Scientist: The target is a bacterial VRR-NUC domain-containing protein: MLEKDIEQYLVKRCKALGWLCPKFTSPGRRSVPDRIVIMPDARIAFVELKRGTIKASKAQAYEHDKLRKLGHLVFVIGSCQGVDRFIGEMS

The starting design is an 89-residue minibinder: GAKKYIKKFKKIEKKIDKVEKKIKKMKEKGDDDDEKEEFHQQLLKLIMQALKVRYEALQSLGPEDQKKVMKQYRRAIKKLFHAMQVLEQ

Co-folded model of the target and the binder:
Amino acid sequence: MLEKDIEQYLVKRCKALGWLCPKFTSPGRRSVPDRIVIMPDARIAFVELKRGTIKASKAQAYEHDKLRKLGHLVFVIGSCQGVDRFIGEMS
Amino acid sequence: GAKKYIKKFKKIEKKIDKVEKKIKKMKEKGDDDDEKEEFHQQLLKLIMQALKVRYEALQSLGPEDQKKVMKQYRRAIKKLFHAMQVLEQ
């Protein structure tokens, strides 16, 4: 399953729930699509998509840690089952 | 105190309203891909500003003032949610 397939599933599931899942871009960073999930109750979660059991790179882990230290939710999702778990945790 | 952060959220809300007005004008004329991307980036920047203000307030305020600020934060995010919905239609 390609990373794009997991991303499309996340977007589809968010749309069905009335959650926004726009692409999150930052100048100077282009390694993978990043998403920011915005829920109607004003909760926000950052989502990093990685195929299968591939772990975040050292650079990605550093960025995730920065966001977490600022109090943000950061999820690394590697499967459609992972998307379902994310949704369950946020519901 | 809380007034400092509430002022910052009110400024963010004014910027959101301005961006949403422009988005609605674009929708009246028909979508333009370059404009949509620019509005998308503007809304993301405003989300990040709101998150920064929330973080600073939560680091510096006691629980009762935090409650006041969080009310304004949620109001700003709900406005951003709506503006993003309009953009995505």
């Amino acid at each position: 399953m390609l990373e794009k397939d997991i991303e499309q599933y996340l977007v589809k599931r968010c749309k069905a729930l009335g959650w926004l899942c726009p692409k999150f871009t930052s100048p100077g960073r282009r390694s993978v699509p990043d998403r920011i999930v915005i829920m109607p109750d004003a909760r926000i979660a950052f989502v990093e998509l990685k195929r299968g059991t591939i772990k975040a790179s050292k650079a990605q882990a550093y960025e995730h840690d920065k966001l977490r230290k600022l109090g943000h939710l950061v999820f690394v999702i590697g499967s459609c089952q992972g998307v379902d778990r994310f949704i369950g945790e946020m519901s | 105190g809380a007034k400092k952060y509430i002022k910052k959220f009110k400024k963010i809300e004014k910027k959101i309203d301005k961006v949403e007005k422009k988005i609605k004008k674009m929708k009246e004329k028909g979508d333009d891909d370059d404009e949509k991307e620019e509005f998308h980036q503007q809304l993301l920047k405003l989300i990040m500003q709101a998150l920064k203000v929330r973080y600073e307030a939560l680091q510096s305020l006691g629980p009762e003032d935090q409650k006041k600020v969080m009310k304004q934060y949620r109001r700003a995010i709900k406005k951003l949610f709506h503006a993003m919905q309009v953009l995505e239609q």

How does it sit?

Colleague: These complexes are models, and every binding outcome is a prediction drawn from them, not a measurement. The binder lays helices 2 and 3 across a largely hydrophobic face. On helix 2, His40 and Gln41 hydrogen-bond to the target's Lys23 backbone and Thr25. Binder Leu44 and Met48 cover target Phe24, and Leu51 meets target Ile44, Phe46 and His72. Farther along, binder Arg54 bonds to target His72 and Tyr55 rests on target Leu70. On helix 3, Arg74 and Ile77 lie against target Ala42, while Phe81, Met84 and Gln85 gather around target Leu20.

Scientist: What does Phe81Leu do to the binder?

Colleague: That swap is computed to be unfavorable. The phenylalanine spans target Leu20, Ile38, Met39 and Pro40, and with leucine the binder cannot be placed reliably. A smaller, branched side chain probably covers this broad patch less well than a ring.

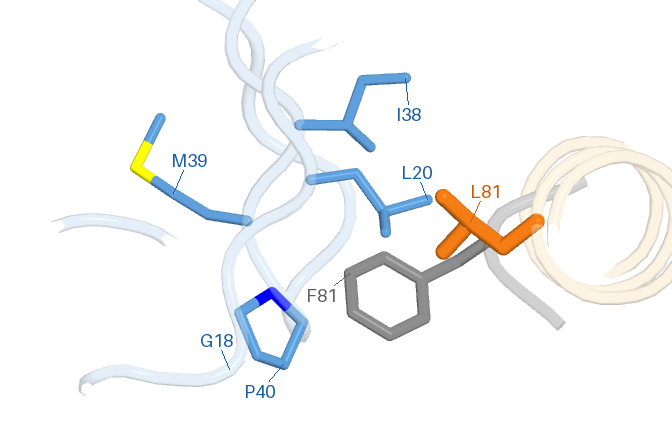
Phe81Leu beside target Gly18, Leu20, Ile38, Met39 and Pro40, with the old side chain gray, the new one orange and target residues blue. Each close-up shows one of several predicted models, with close polar atoms joined by dashes; the description keeps to bonds found in a majority of the models.

Scientist: And Glu88Tyr, at the end of helix 3?

Colleague: It is computed to be favorable, so this design becomes the incumbent, the best so far and the base for further swaps. Neither side chain holds a consistent contact with the target, so the contacts leave the gain unexplained.

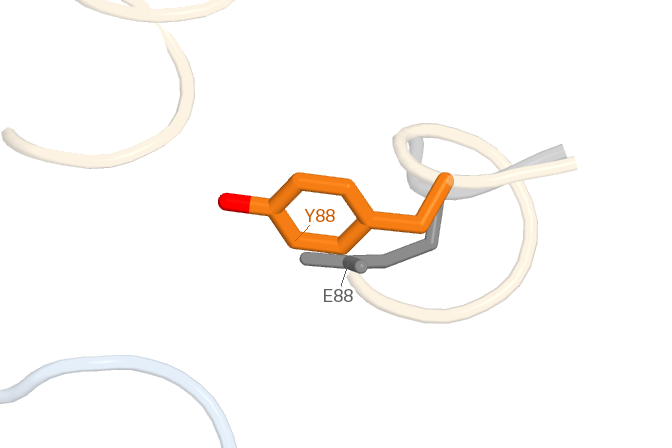
Glu88Tyr, with no target residue near enough to draw.

Scientist: How does Tyr55Asp/Gln72Glu/Arg74Lys compare with that?

Colleague: It is computed to be strongly unfavorable. Binder Asp55 stays against target Leu70 and adds a hydrogen bond to target His72, but Lys74 only grazes target Ala42, and binder position 72 remains off the interface. Meanwhile, binder His40, Gln41 and Leu44 lose their hold on the target's Lys23 to Thr25 loop. That loss may outweigh the new bond, though no single swap can be blamed.

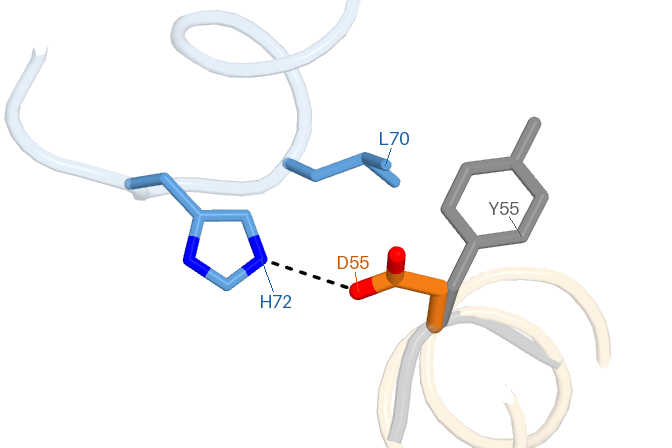
Tyr55Asp near target Leu70 and His72, with the old binder overlaid on the new pose.

Scientist: What about Ile47Val/Lys78Ile/Phe81Tyr, spread over helices 2 and 3?

Colleague: Together they are computed to be favorable, and all three carry forward. Binder Tyr81 keeps the ring's contacts and adds a hydrogen bond to the backbone of target Gly18. Binder position 78 gives up target Asp41 for a light touch on Pro40 and Ala42, while Val47, like the isoleucine, hardly reaches the target. Adding a hydroxyl without sacrificing the ring is a plausible benefit, but this trial does not isolate it.

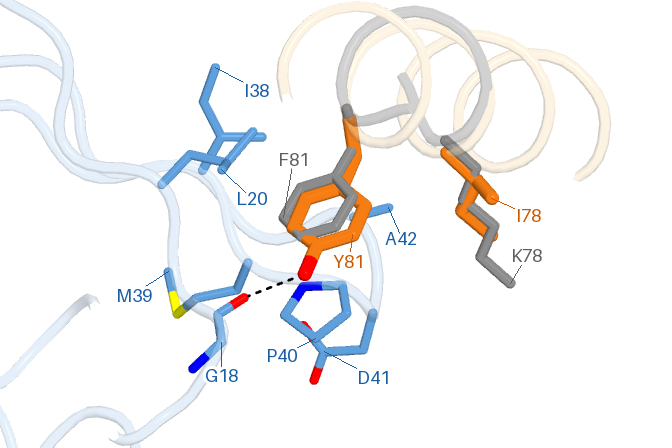
Phe81Tyr and Lys78Ile beside target Gly18, Leu20 and Ile38 through Ala42.

Scientist: Where does Tyr81Asp/Gln85Ser/Tyr88Trp lead, all on helix 3?

Colleague: To a design computed to be very unfavorable, with no dependable placement. In the incumbent, Gln85 skims target Leu20 and Tyr88 now reaches target Pro22. I suspect Asp81 most, since it puts a small charged group where a ring covers hydrophobic residues, but the other swaps may contribute.

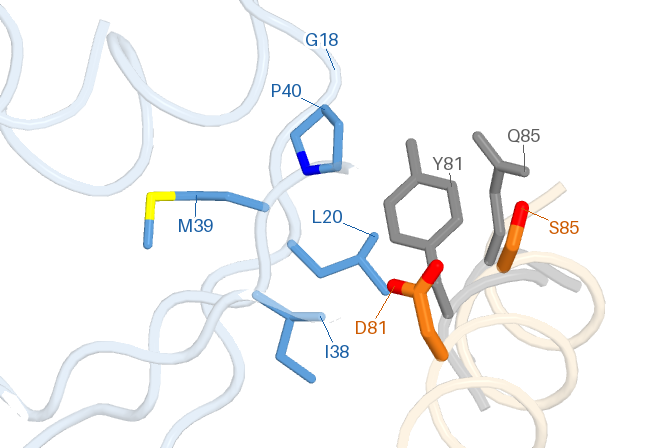
Tyr81Asp and Gln85Ser near target Gly18, Leu20, Ile38, Met39 and Pro40.

Scientist: Staying on that helix, what of Arg74Asn/Ile77Phe/Tyr88His?

Colleague: This set is computed to be highly unfavorable. Binder Phe77 adds target Ile38 to the Ala42 and Ile44 contacts that isoleucine makes. However, Asn74 and His88 only brush target Ala42 and Pro22, and binder Leu51 loses target Phe46. The larger ring may disturb its neighbors, or the shorter side chains may cost too much.

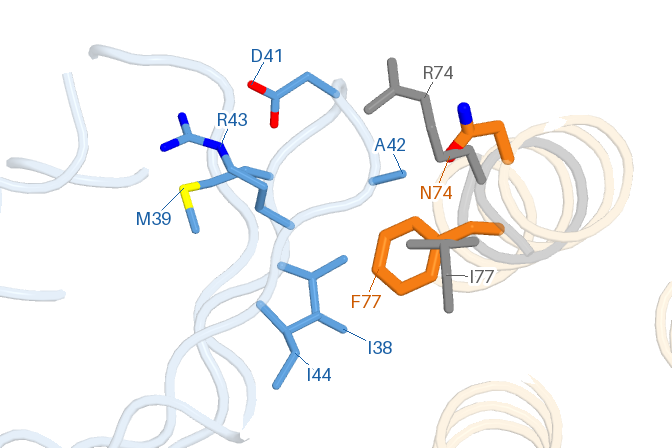
Ile77Phe and Arg74Asn near target Ile38, Met39 and Asp41 through Ile44.

Scientist: What happens with Leu51Met alone, on helix 2?

Colleague: The swap is computed to be unfavorable. Methionine meets the same target residues, Phe46 and His72, and binder Arg54 even gains hydrogen bonds. But binder Met48 loses target Phe46, and Tyr81 fits less closely against target Gly18. Leucine's compact, branched shape may suit this site better than a flexible chain.

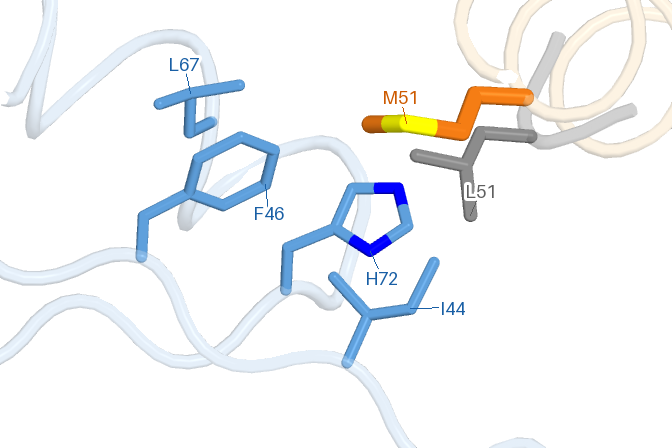
Leu51Met among target Ile44, Phe46, Leu67 and His72.

Scientist: And Leu51Arg/Tyr81His/Tyr88Phe?

Colleague: That combination is computed to be markedly unfavorable, and its position on the target is uncertain. Arginine brings charge to the site by target Phe46, histidine offers a smaller, more polar ring to the target's Leu20 patch, and binder position 88 loses its hydroxyl. Disturbing two hydrophobic contacts at once is a likely cause.

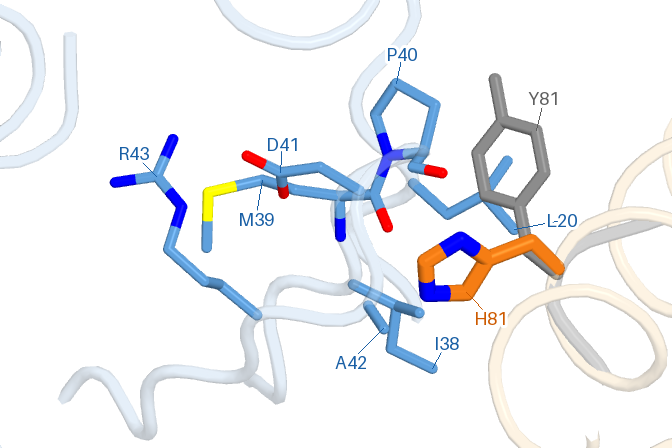
Tyr81His near target Leu20 and Ile38 through Arg43, with the variant overlaid on the earlier design's pose.

Scientist: How does Arg54Ser/Arg74His/Ile77Asp fare?

Colleague: It too is computed to be strongly unfavorable, with no trustworthy arrangement. The incumbent's Arg54 lightly touches target Leu70 to His72, and its Arg74 lies against target Ala42; both become shorter. Asp77 would also put a carboxylate against target Ala42 and Ile44, which could be costly to shield from water.

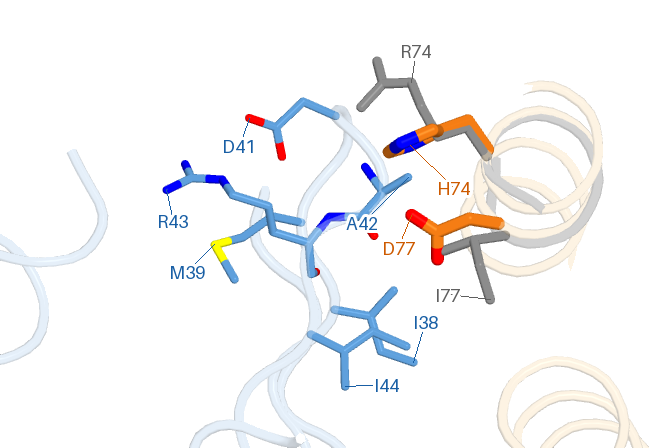
Ile77Asp and Arg74His near target Ile38, Met39 and Asp41 through Ile44, with the variant overlaid on the earlier design's pose.

Scientist: What does Tyr55Glu do by itself?

Colleague: On its own, it is computed to be very unfavorable. Glutamate still touches target Leu70, but lacks the bond to target His72 seen with aspartate, and binder Met48 loses target Phe46. It may be trading a ring for a charge that has no partner.

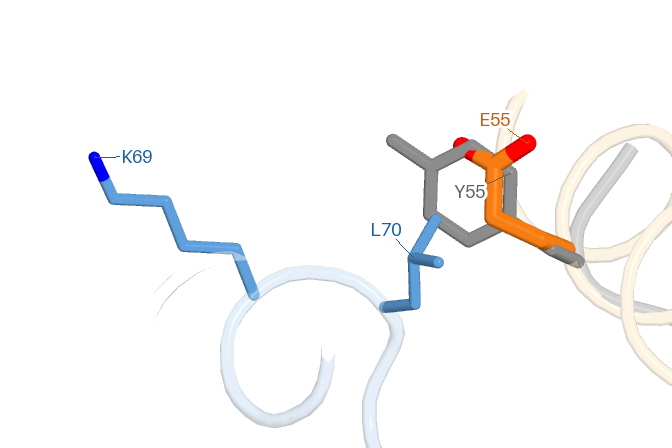
Tyr55Glu beside target Lys69 and Leu70.

Scientist: And Tyr55Ile at the same spot?

Colleague: Isoleucine is computed to be unfavorable, though less so than glutamate. It touches both Leu70 and His72 on the target, so lost contacts are not the explanation. Being hydrophobic is apparently not enough here.

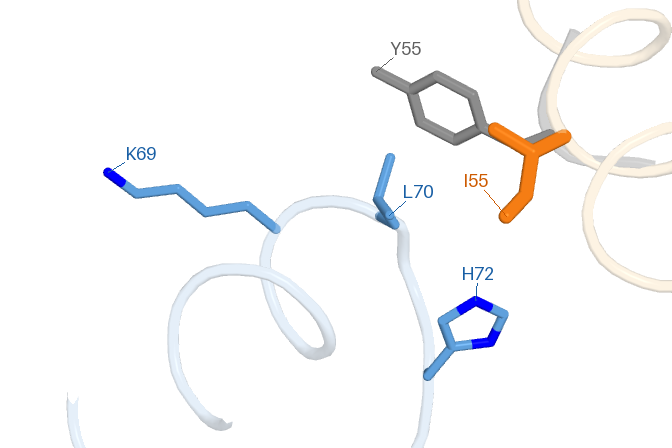
Tyr55Ile beside target Lys69, Leu70 and His72.

Scientist: What about Leu44Asp, earlier on helix 2?

Colleague: This single swap is computed to be severely unfavorable. The binder's leucine lies against target Phe24, and with aspartate no convincing complex emerges. A short, charged side chain is probably a poor partner for that aromatic ring.

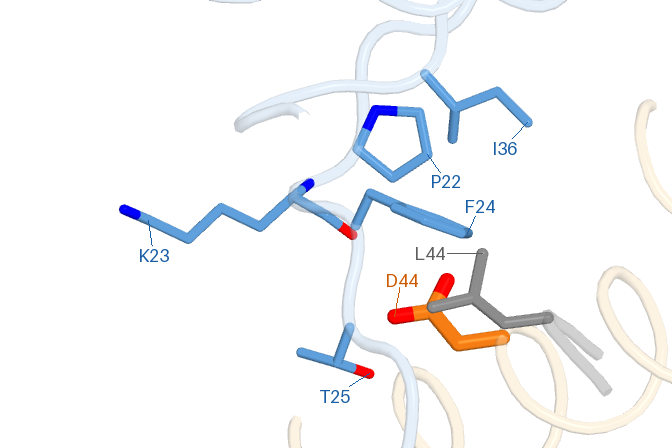
Leu44Asp near target Pro22 through Thr25 and Ile36.

Scientist: How about Leu51Val/Arg74Ala/Tyr81Phe?

Colleague: The trio is computed to be highly unfavorable. The binder settles differently, with Val51 against target Ile36 and Ile38 instead of Phe46 and His72. Binder Ala74 scarcely meets target Ala42, and Phe81 cannot bond to target Gly18. Binder His40, Gln41 and Leu44 again lose the target's Lys23 to Thr25 loop. The smaller side chains may let the helices slide.

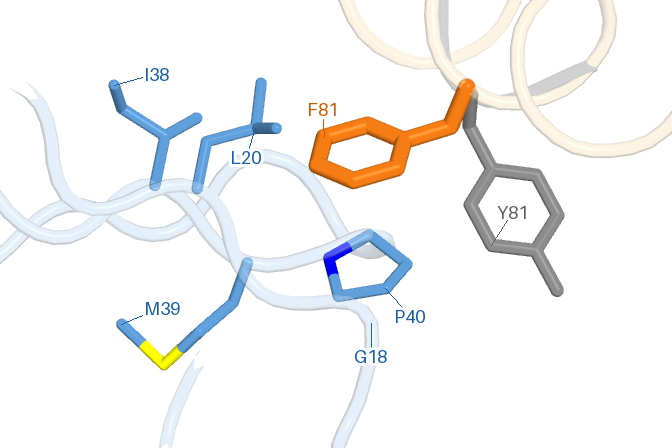
Tyr81Phe near target Gly18, Leu20, Ile38, Met39 and Pro40, with the old binder overlaid on the new pose.

Scientist: What if Val47Ile restores the original residue?

Colleague: That is computed to be about neutral, and the incumbent keeps valine. Either side chain only skims target Ile36, Ile38 and Ile44. Binder Met84 and Tyr88 lose contacts with target Ile38 and Pro22, at no clear cost. This suggests the earlier gain came from Lys78Ile, Phe81Tyr or both.

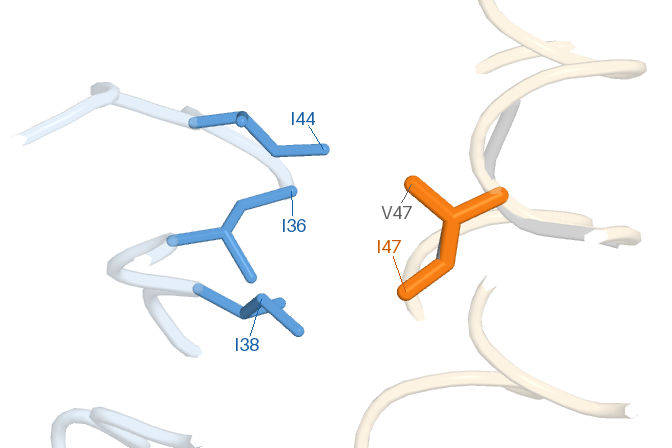
Val47Ile facing target Ile36, Ile38 and Ile44.

Scientist: What comes of Leu51Ile/Arg54Asn/Ile77Leu?

Colleague: A result computed to be strongly unfavorable, with the binder's placement unresolved. Two swaps merely move a branch point, at the binder positions facing target Phe46 and Ala42, while the third shortens the side chain near target His72. Shape may matter as much as hydrophobicity, although the three effects cannot be separated.

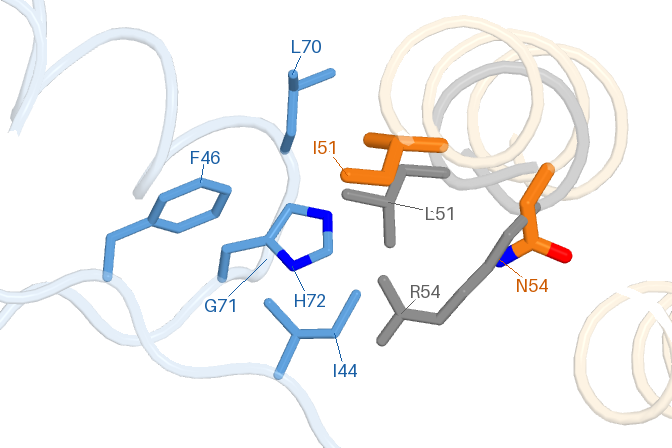
Leu51Ile and Arg54Asn near target Ile44, Phe46, Leu70, Gly71 and His72.

Scientist: And Tyr55Asp/Glu64Ala/Met84Leu?

Colleague: These are computed to be favorable, making a new incumbent. Binder Asp55 touches target Leu70 and hydrogen-bonds to His72, while binder Arg54 bonds to the Leu70 backbone. Binder Leu84 keeps target Leu20 but not Ile38, and position 64 stays off the interface. Binder Met48 and Ile77 lose target Phe46 and Ile44, respectively, while Leu51 gains the latter.

Asp55 makes the same bond in the earlier Tyr55Asp trial, but here the binder also retains the target's Lys23 to Thr25 loop. Aspartate may be the right length to reach target His72, yet its value seems to depend on the accompanying swaps.

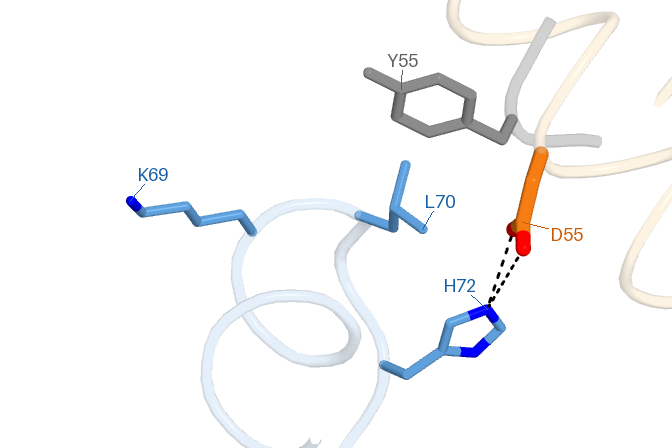
Tyr55Asp beside target Lys69, Leu70 and His72.

Scientist: How does Val47Glu/Met48Leu/Gln59Gly, all on helix 2, compare?

Colleague: It is computed to be very unfavorable, and no reliable pose results. Glu47 would bring charge near target Ile36 and Ile38, and Leu48 reshapes the contact with target Phe24. Gly59 removes a side chain that rests on target Leu70 and may loosen the helix. Any of these could contribute.

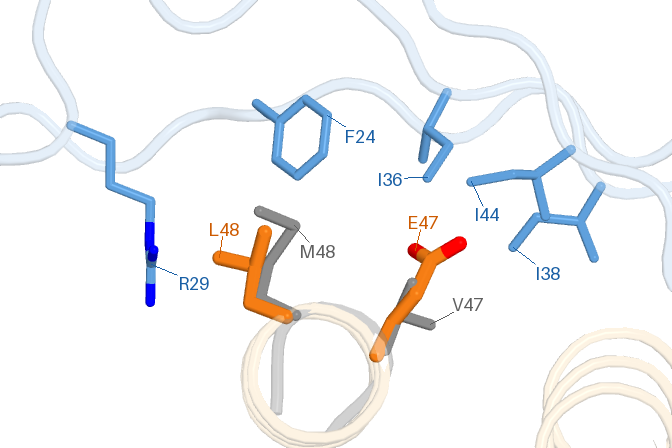
Val47Glu and Met48Leu near target Phe24, Arg29, Ile36, Ile38 and Ile44, with the variant overlaid on the earlier design's pose.

Scientist: Which design is best overall?

Colleague: The one carrying Ile47Val/Tyr55Asp/Glu64Ala/Lys78Ile/Phe81Tyr/Met84Leu/Glu88Tyr. It is computed to be far more favorable than the start, with a confidently modeled interface.

Its sequence is: GAKKYIKKFKKIEKKIDKVEKKIKKMKEKGDDDDEKEEFHQQLLKLVMQALKVRDEALQSLGPADQKKVMKQYRRAIIKLYHALQVLYQ

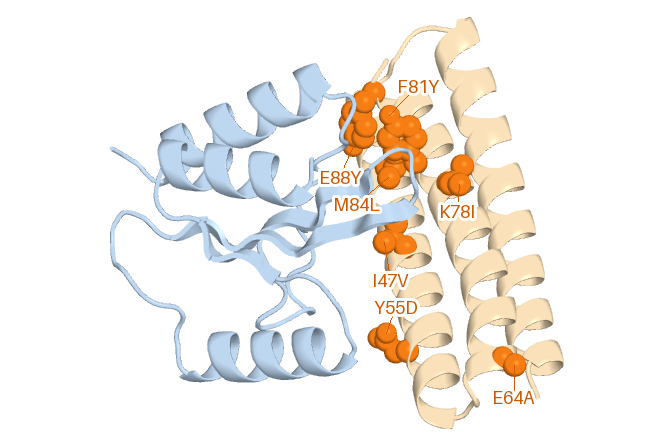
The whole final complex, with the target pale blue, the binder pale orange and side chains that differ from the start as orange spheres.

Scientist: So what does this target want from a binder?

Colleague: The predictions favor a hydrophobic center with hydrogen bonds around its edges. In the center, they favor binder Leu44 and Met48 over target Phe24, leucine at 51 against target Ile44, Phe46 and His72, and an aromatic ring at 81 across target Leu20 and Ile38 to Pro40. Tyrosine there also reaches the target's Gly18 backbone. Binder Arg74, Ile77 and Ile78 cover target Ala42, and Leu84 adds to the cover on target Leu20.

At one edge, binder Glu37, His40 and Gln41 bond to target Thr25 and the Lys23 backbone. At the other, binder Arg54 and Asp55 engage target His72 and Leu70, though aspartate is favored in only one combination. Binder position 47 accepts valine or isoleucine, and tyrosine at 88 is favored for unclear reasons.

The predictions argue against aspartate at binder position 44, methionine at 51, glutamate or isoleucine at 55, and leucine at 81. From combined swaps only, they also caution against charge at 47, 51, 77 or 81, replacing Arg54 or Arg74, and any change that releases the target's Lys23 to Thr25 loop.